The starting design is a 92-residue minibinder modelled against a DUF5666 domain-containing protein from Bacteria candidate phyla. All structures and outcomes here are computed predictions, not assay measurements.

Target: MTAGVALLLGMFVTADAASVRVRCEKRADRSKISVDGNDLAAGSYTATATSGASSVTAAAKNAVGDEVEFDFDSNANDVAAGATSIPASFIQGNAVTGSIINASGQTVASSTVGCRVKN

Starting design: DEDEDEDEEDEEEFLSPEFLREAYDLNSANLKQALREGNLLGIRGFPQNIIGALASVREEEDPSERRKFAIAFILLLGIYTDATEEVAAEAQ

Computed backbone of the complex, before any changes:
Amino acid sequence: MTAGVALLLGMFVTADAASVRVRCEKRADRSKISVDGNDLAAGSYTATATSGASSVTAAAKNAVGDEVEFDFDSNANDVAAGATSIPASFIQGNAVTGSIINASGQTVASSTVGCRVKN
Amino acid sequence: DEDEDEDEEDEEEFLSPEFLREAYDLNSANLKQALREGNLLGIRGFPQNIIGALASVREEEDPSERRKFAIAFILLLGIYTDATEEVAAEAQ
């Protein structure tokens, strides 16, 4: 009977906590954001990017090797490849909050960063 | 340094059959998996991106870039309809 108790205690070892790296750049004519998730379980994910009153949710991507990368930009090739289109004015106050969200709608990692401003 | 032939991967690569097929396959796989897992937020991201591509067609002043956005719009729309039909058939 002792084996049953040890199995229960050991069966649900949690994986390492997911993490996110958010980077953003603001120009007069462009906003660019990347939201990169790491240490993710296999499955489908999405991301949100928020700046001031602006918010957007990306189209889903499958994690590849415990990672997923979401890009928010206005380049046509990137949009066709699954990047999220955002207007140049998206970033406000030079700050962005990026979140990685799993298929159940749970935020698994979130970070707020300051953006680099370029002329 | 006066004449620079820029053989960079730009609008010709974007319009190639190989590029379009790869973009279709990737977006289709991502959408199908989201549908199978019930990733509701990620599923809604696809029509939002379709609408974004259409808005870019209206805003872009360069005819060549406008055409690229129009192609992206049509591609994403086709992916959305085809992937949802395929997953629905699998659920039978």
């Amino acid at each position: 009977m002792t084996a049953g108790v040890a199995l229960l205690l050991g069966m649900f070892v949690t994986a390492d906590a997911a993490s996110v790296r958010v980077r953003c750049e603001k120009r007069a004519d462009r906003s660019k954001i990347s939201v990169d998730g790491n240490d993710l379980a296999a499955g489908s994910y999405t991301a949100t990017a928020t700046s001031g009153a602006s918010s957007v949710t990306a189209a889903a991507k499958n994690a590849v090797g415990d990672e997923v990368e979401f890009d928010f930009d206005s380049n046509a090739n990137d949009v066709a490849a699954g990047a999220t289109s955002i207007p140049a004015s998206f970033i406000q106050g030079n700050a962005v909050t990026g979140s990685i969200i799993n298929a159940s709608g749970q935020t698994v990692a979130s970070s707020t960063v300051g953006c680099r401003v370029k002329n | 340094d006066e004449d620079e032939d820029e053989d960079e991967e730009d609008e010709e690569e974007f319009l190639s059959p190989e590029f379009l097929r790869e973009a279709y396959d990737l977006n289709s796989a991502n959408l199908k998996q989201a549908l199978r897992e019930g990733n509701l937020l990620g599923i809604r991201g696809f029509p939002q991106n379709i609408i974004g591509a259409l808005a870019s067609v209206r805003e872009e002043e360069d005819p060549s870039e406008r055409r690229k956005f129009a192609i992206a719009f049509i591609l994403l729309l086709g992916i959305y309809t085809d992937a949802t039909e395929e997953v629905a058939a699998e659920a039978q």

The binder's second and third helices, with the loop between them, lie against the target around Ser44, Ala59 to Asn62, and Ile101. Binder Phe14, Phe19, Phe69 and Ala72 meet a short target helix running from Ala76 to Ala81. Many of the hydrogen bonds reach the target's backbone.

## Design 1

Substituting aspartate in place of Asn27 and phenylalanine in place of Glu65 sharply reduces predicted affinity. No reliable pose emerges. Asn27 hydrogen-bonds to the backbone of target Ala80, while Glu65 has no stable contact. Aspartate lacks the amide's hydrogen-bond donor, a plausible cause, though the substitutions are not separated.

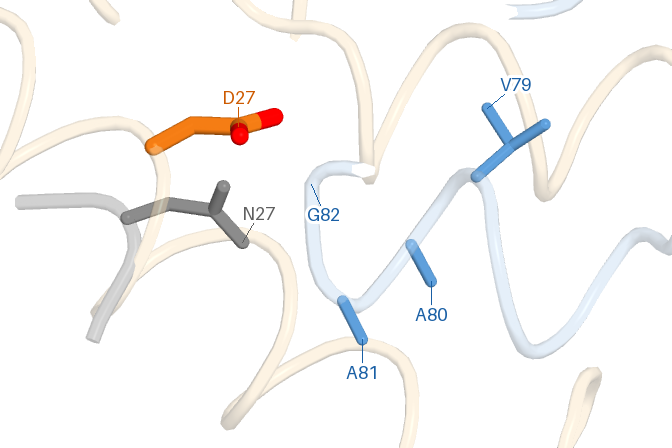
Aspartate in place of Asn27, overlaid on the earlier pose near target Val79 to Gly82, with the old side chain gray, the new one orange and target residues blue. Throughout, dashed lines are the polar contacts of just the one model drawn; a bond that most other predictions lack is treated as absent in the text.

## Design 2

If you put tryptophan in place of Phe69, predicted binding goes up greatly. Phenylalanine in the fourth helix touches only target Ala76, whereas tryptophan reaches Ser74, Asn75, Ala76 and Val79. The larger ring probably buries more surface, outweighing a lost contact between binder Phe46 and target Ala60. This becomes the working design.

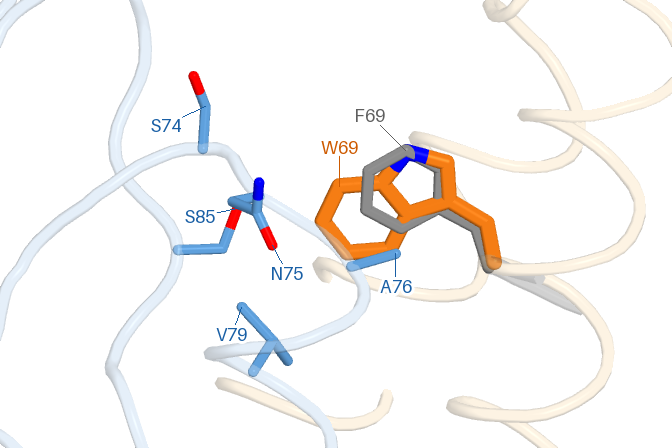
Tryptophan in place of Phe69, beside target Ser74, Asn75, Ala76 and Val79.

## Design 3

Put simply, alanine in place of both Gly42 and Asn49 makes the binder stick much less tightly in the prediction. Its placement becomes uncertain. Gly42 forms a backbone hydrogen bond with target Ala60, a close approach that a methyl group might obstruct. Asn49 bonds to the backbone of target Ala83 and Ser85, which alanine's side chain cannot do.

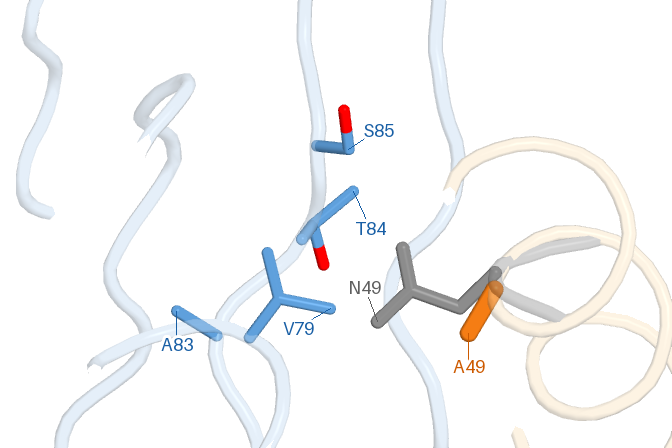
Alanine in place of Asn49, overlaid on the earlier pose near target Ala83 to Ser85.

## Design 4

Tyrosine in place of Asn30, with isoleucine in place of Leu41, greatly reduces predicted affinity. The model finds no dependable pose. Asn30 rests on target Lys61 and bonds to the backbone of Asn62, while binder Leu41 lies against target Ile101. A bulky ring or altered branching could disturb these fits.

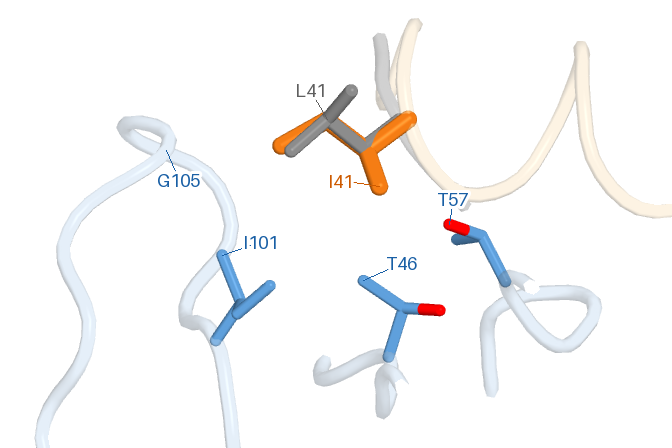
Isoleucine in place of Leu41, near target Thr46, Thr57 and Ile101.

## Design 5

If you put histidine in place of Phe19 and glutamine in place of Asn49, predicted binding goes down. Histidine loses phenylalanine's contacts with target Asn77 and Ala80. The longer glutamine bonds to the backbone of target Gly82 and Ala83 instead of Ala83 and Ser85, and binder Asn27 loses its hydrogen bond. Asparagine's shorter reach may suit this site better.

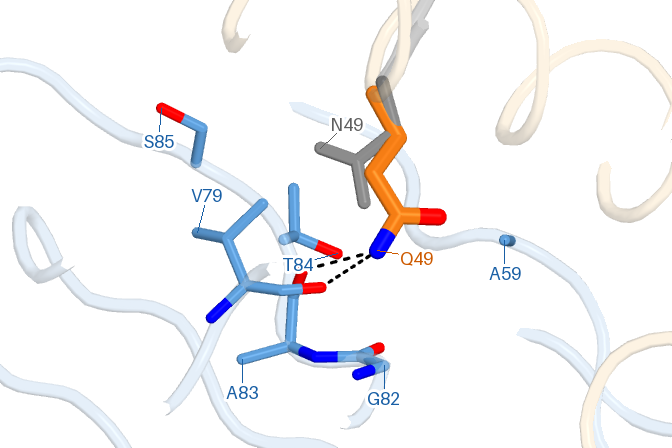
Glutamine in place of Asn49, beside target Gly82 to Ser85.

## Design 6

Tryptophan in place of Ala23 and isoleucine in place of Leu41 make the binder stick less tightly in the model. Tryptophan turns a marginal contact with target Ala80 and Ala81 into packing and a hydrogen bond, but binder Asn27 and Asn39 each lose a bond to the target backbone. Isoleucine shifts from target Ile101 to Thr46. Since a pose survives with Ile41 here, Tyr30 is the likelier disruptor in design 4.

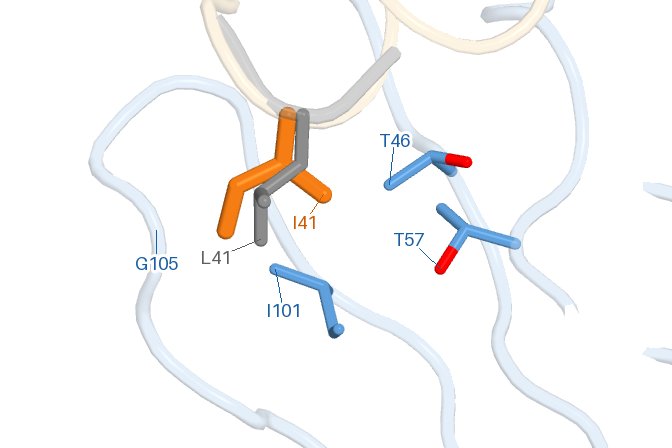
Isoleucine in place of Leu41, with target Thr46, Thr57, Ile101 and Gly105.

## Design 7

Substituting tyrosine in place of Trp69 and phenylalanine in place of Tyr80 reduces predicted affinity. Tyr69 bonds to the backbone of target Ser74 and still touches Ala76, but gives up Asn75 and Val79. Binder position 80 has no lasting contact either way, so reduced ring coverage is the likelier explanation.

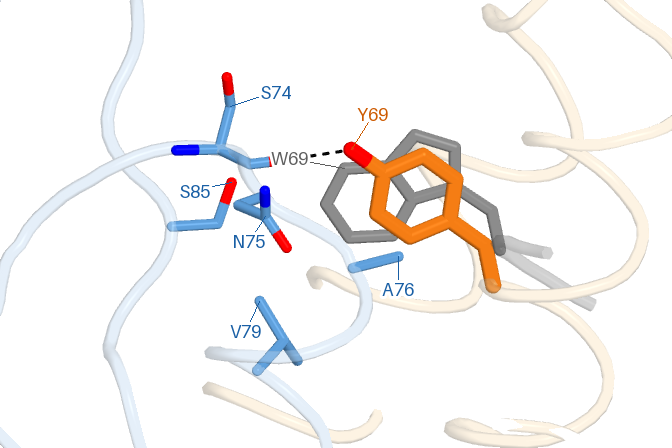
Tyrosine in place of Trp69, near target Ser74 to Ala76 and Val79.

## Design 8

With tyrosine in place of Lys68 and phenylalanine in place of Ala72, predicted binding drops steeply. No convincing pose remains. Lys68 only grazes target Ala76, but binder Ala72 sits directly against target Ala80, where a ring may not fit.

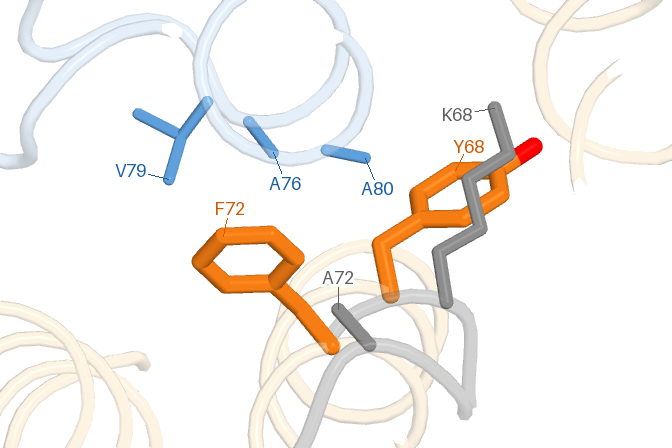
Tyrosine in place of Lys68 and phenylalanine in place of Ala72, near target Ala76, Val79 and Ala80.

## Design 9

Arginine in place of Phe19 and lysine in place of Ala72 are predicted to make the binder stick far less tightly. The pose is unresolved. Both original residues touch target Ala80, and long, charged side chains probably suit that small nonpolar surface poorly.

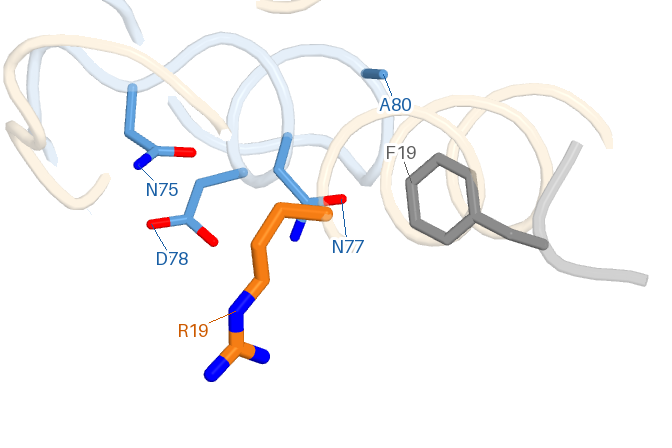
Arginine in place of Phe19, overlaid on the earlier pose near target Asn77 and Ala80.

## Design 10

Substituting serine in place of Gly42 and tryptophan in place of Lys68 greatly reduces predicted affinity. Again the binder cannot be placed reliably. As in design 3, a side chain at 42 may block the backbone bond to target Ala60. However, this is also the second such loss with an aromatic residue at 68, near target Ala76.

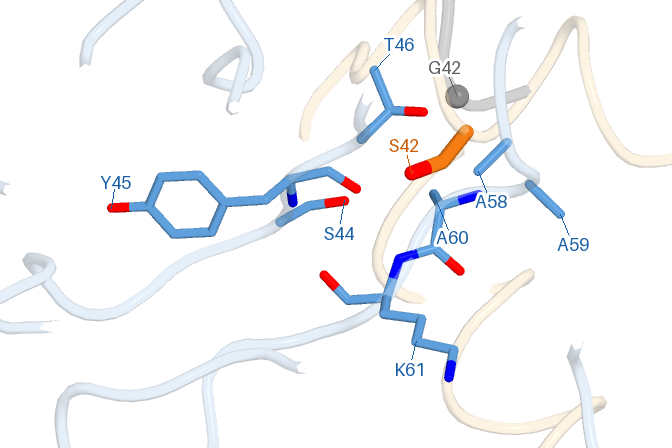
Serine in place of Gly42, overlaid on the earlier pose near target Ala58 to Lys61.

## Design 11

If you put threonine in place of Asn30 and aspartate in place of Leu75, predicted binding falls sharply. There is no trustworthy pose. Threonine may be too short to reproduce the bond to target Asn62, while aspartate brings a charge to a position that brushes target Ala80.

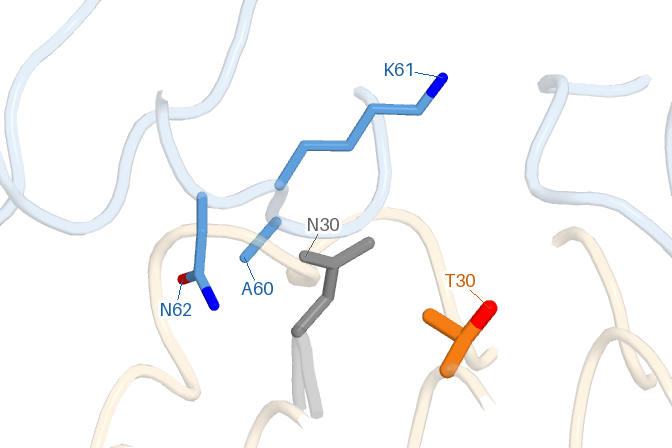
Threonine in place of Asn30, overlaid on the earlier pose near target Ala60 to Asn62.

## Design 12

Valine in place of Leu40 and proline in place of Leu75 make the modelled binder stick much less tightly. Position 40 still just reaches target Ala103, but Pro75 loses leucine's faint contact with target Ala80, and binder Phe14 and Phe19 lose contacts with the same target helix. Proline may distort the binder's fourth helix, since it cannot donate a backbone hydrogen bond.

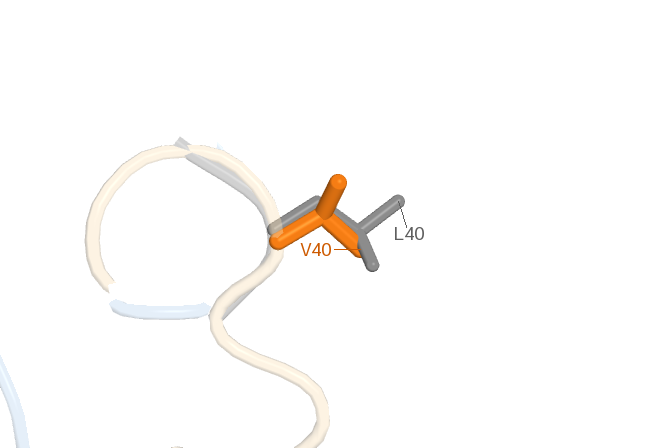
Valine in place of Leu40, with no target residue near enough to draw.

## Design 13

Substituting glutamine in place of Asn27 and isoleucine in place of Ser64 enhances predicted affinity. Glutamine keeps the backbone bond to target Ala80 and adds packing against Gly82. Binder Leu75 also settles onto target Ala80, although binder Phe19 leaves target Asn77. Neither residue at 64 makes a stable contact, so the longer amide is the likelier contributor. Both substitutions enter the working design.

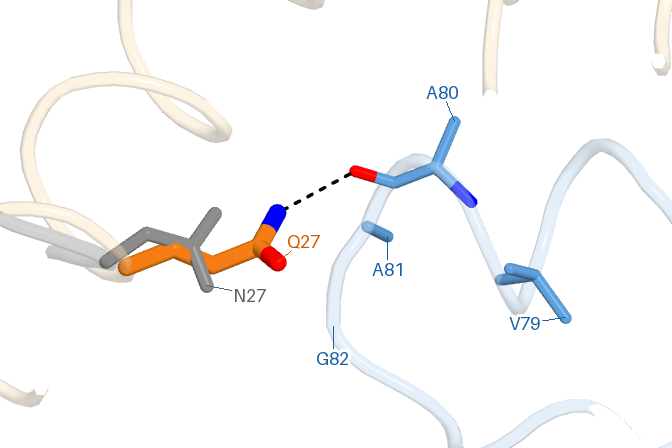
Glutamine in place of Asn27, beside target Val79 to Gly82.

## Design 14

If you put isoleucine in place of Leu75 and phenylalanine in place of Leu76, predicted binding stays roughly put. Phe76 gains contact with target Gly82, and binder Asp10 forms salt bridges with target Arg27 and Arg30. Ile75, however, loosens from target Ala80, and binder Gln27 loses its bond there. Gains and losses may cancel, and neither substitution is kept.

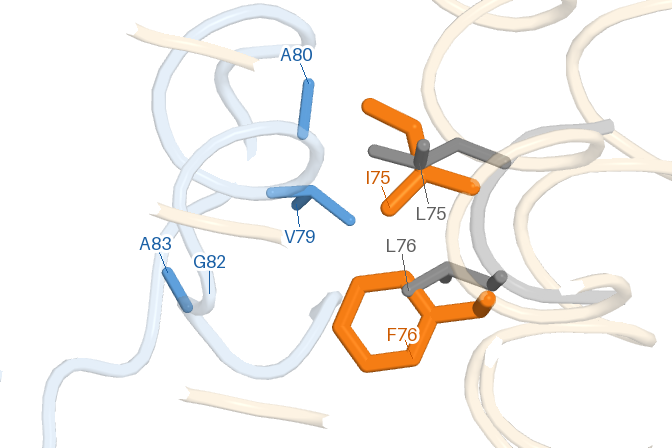
Isoleucine in place of Leu75 and phenylalanine in place of Leu76, near target Ala80 and Gly82.

## Design 15

With valine in place of Phe19 and alanine in place of Gly45, the binder is expected to stick about as before. Valine loses phenylalanine's contact with target Ala81, while alanine packs against target Thr57 and Ala58, which glycine scarcely reaches. These effects may offset each other. The working design is unchanged.

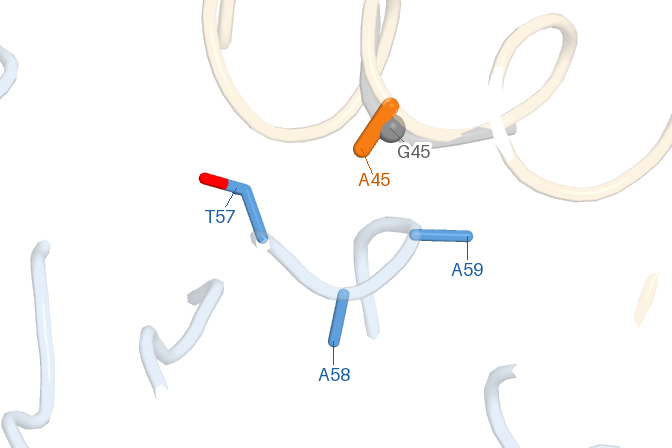
Alanine in place of Gly45, beside target Thr57 to Ala59.

## Design 16

Substituting phenylalanine in place of Glu37 and leucine in place of Gly38 greatly reduces predicted affinity. No clear pose is found. Glu37 lies against target Gly43 and Ser44 and bonds to the latter's backbone, which a phenyl ring cannot do. Leucine may also strain the loop at Gly38, beside target Ala103.

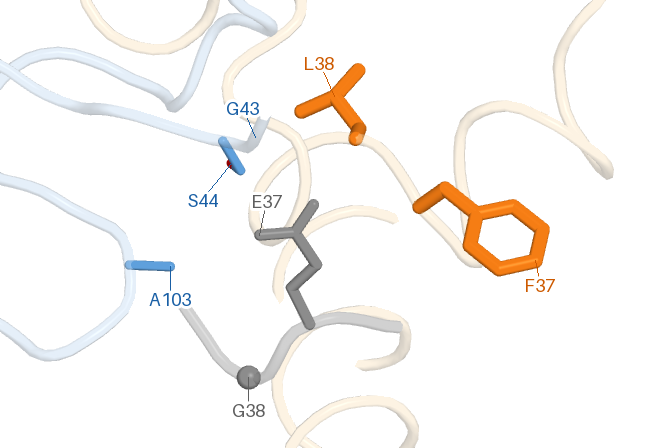
Phenylalanine in place of Glu37 and leucine in place of Gly38, overlaid on the earlier pose near target Gly43, Ser44 and Ala103.

## Design 17

If you put alanine in place of both Gly45 and Gly52, predicted binding goes up. Ala45 again packs against target Thr57 and Ala58, this time with binder Phe19 retained, and binder Leu15 gains contact with target Asn77. Ala52, like glycine, only skims target Ser85. Alanine favors helices, so both substitutions may also steady the third helix. Both are kept.

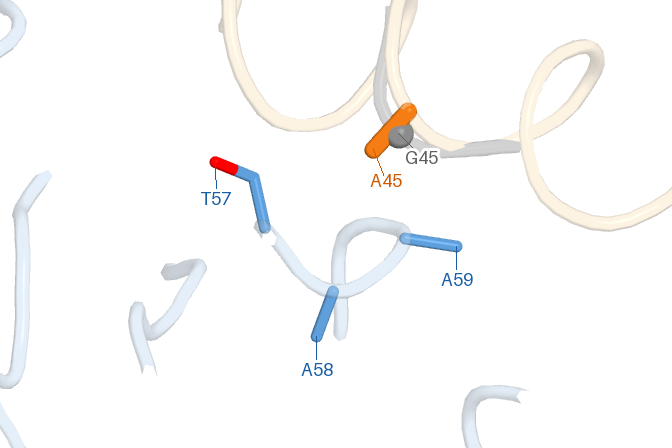
Alanine in place of Gly45, near target Thr57, Ala58 and Ala59.

## What the predictions favor

Design 17 is the best overall, with a confidently modelled interface and much stronger predicted binding than the start. It carries Gln27, Ala45, Ala52, Ile64 and Trp69.

Final design: DEDEDEDEEDEEEFLSPEFLREAYDLQSANLKQALREGNLLGIRAFPQNIIAALASVREEEDPIERRKWAIAFILLLGIYTDATEEVAAEAQ

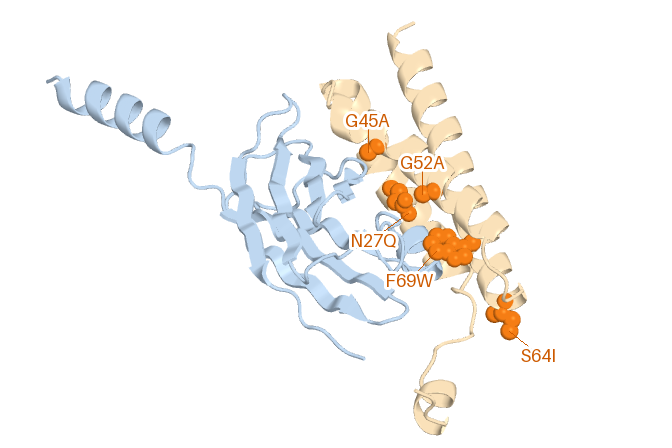
The final complex, with the target pale blue, the binder pale orange and the side chains that differ from the start as orange spheres.

The predictions favor a large aromatic side chain at binder position 69, with tryptophan covering target Ser74 to Ala76 and Val79. Nearby, they favor nonpolar residues against target Ala80 and Ala81: Phe19, a small Ala72 and Leu75. Close approaches to target Thr57 to Ala60 appear to suit glycine at 42 and alanine at 45, with binder Leu41 resting on target Ile101.

The target's exposed backbone appears to want polar partners of the proper length: Gln27, Asn30, Glu37, Asn39 and Asn49 on the binder. The predictions disfavor removing those bonds, adding a side chain at 42, placing aromatic rings at 68, crowding 72, and putting charge or proline near target Ala80. Apart from the gain with Trp69, these preferences are inferred from paired substitutions or modelled contacts and remain tentative.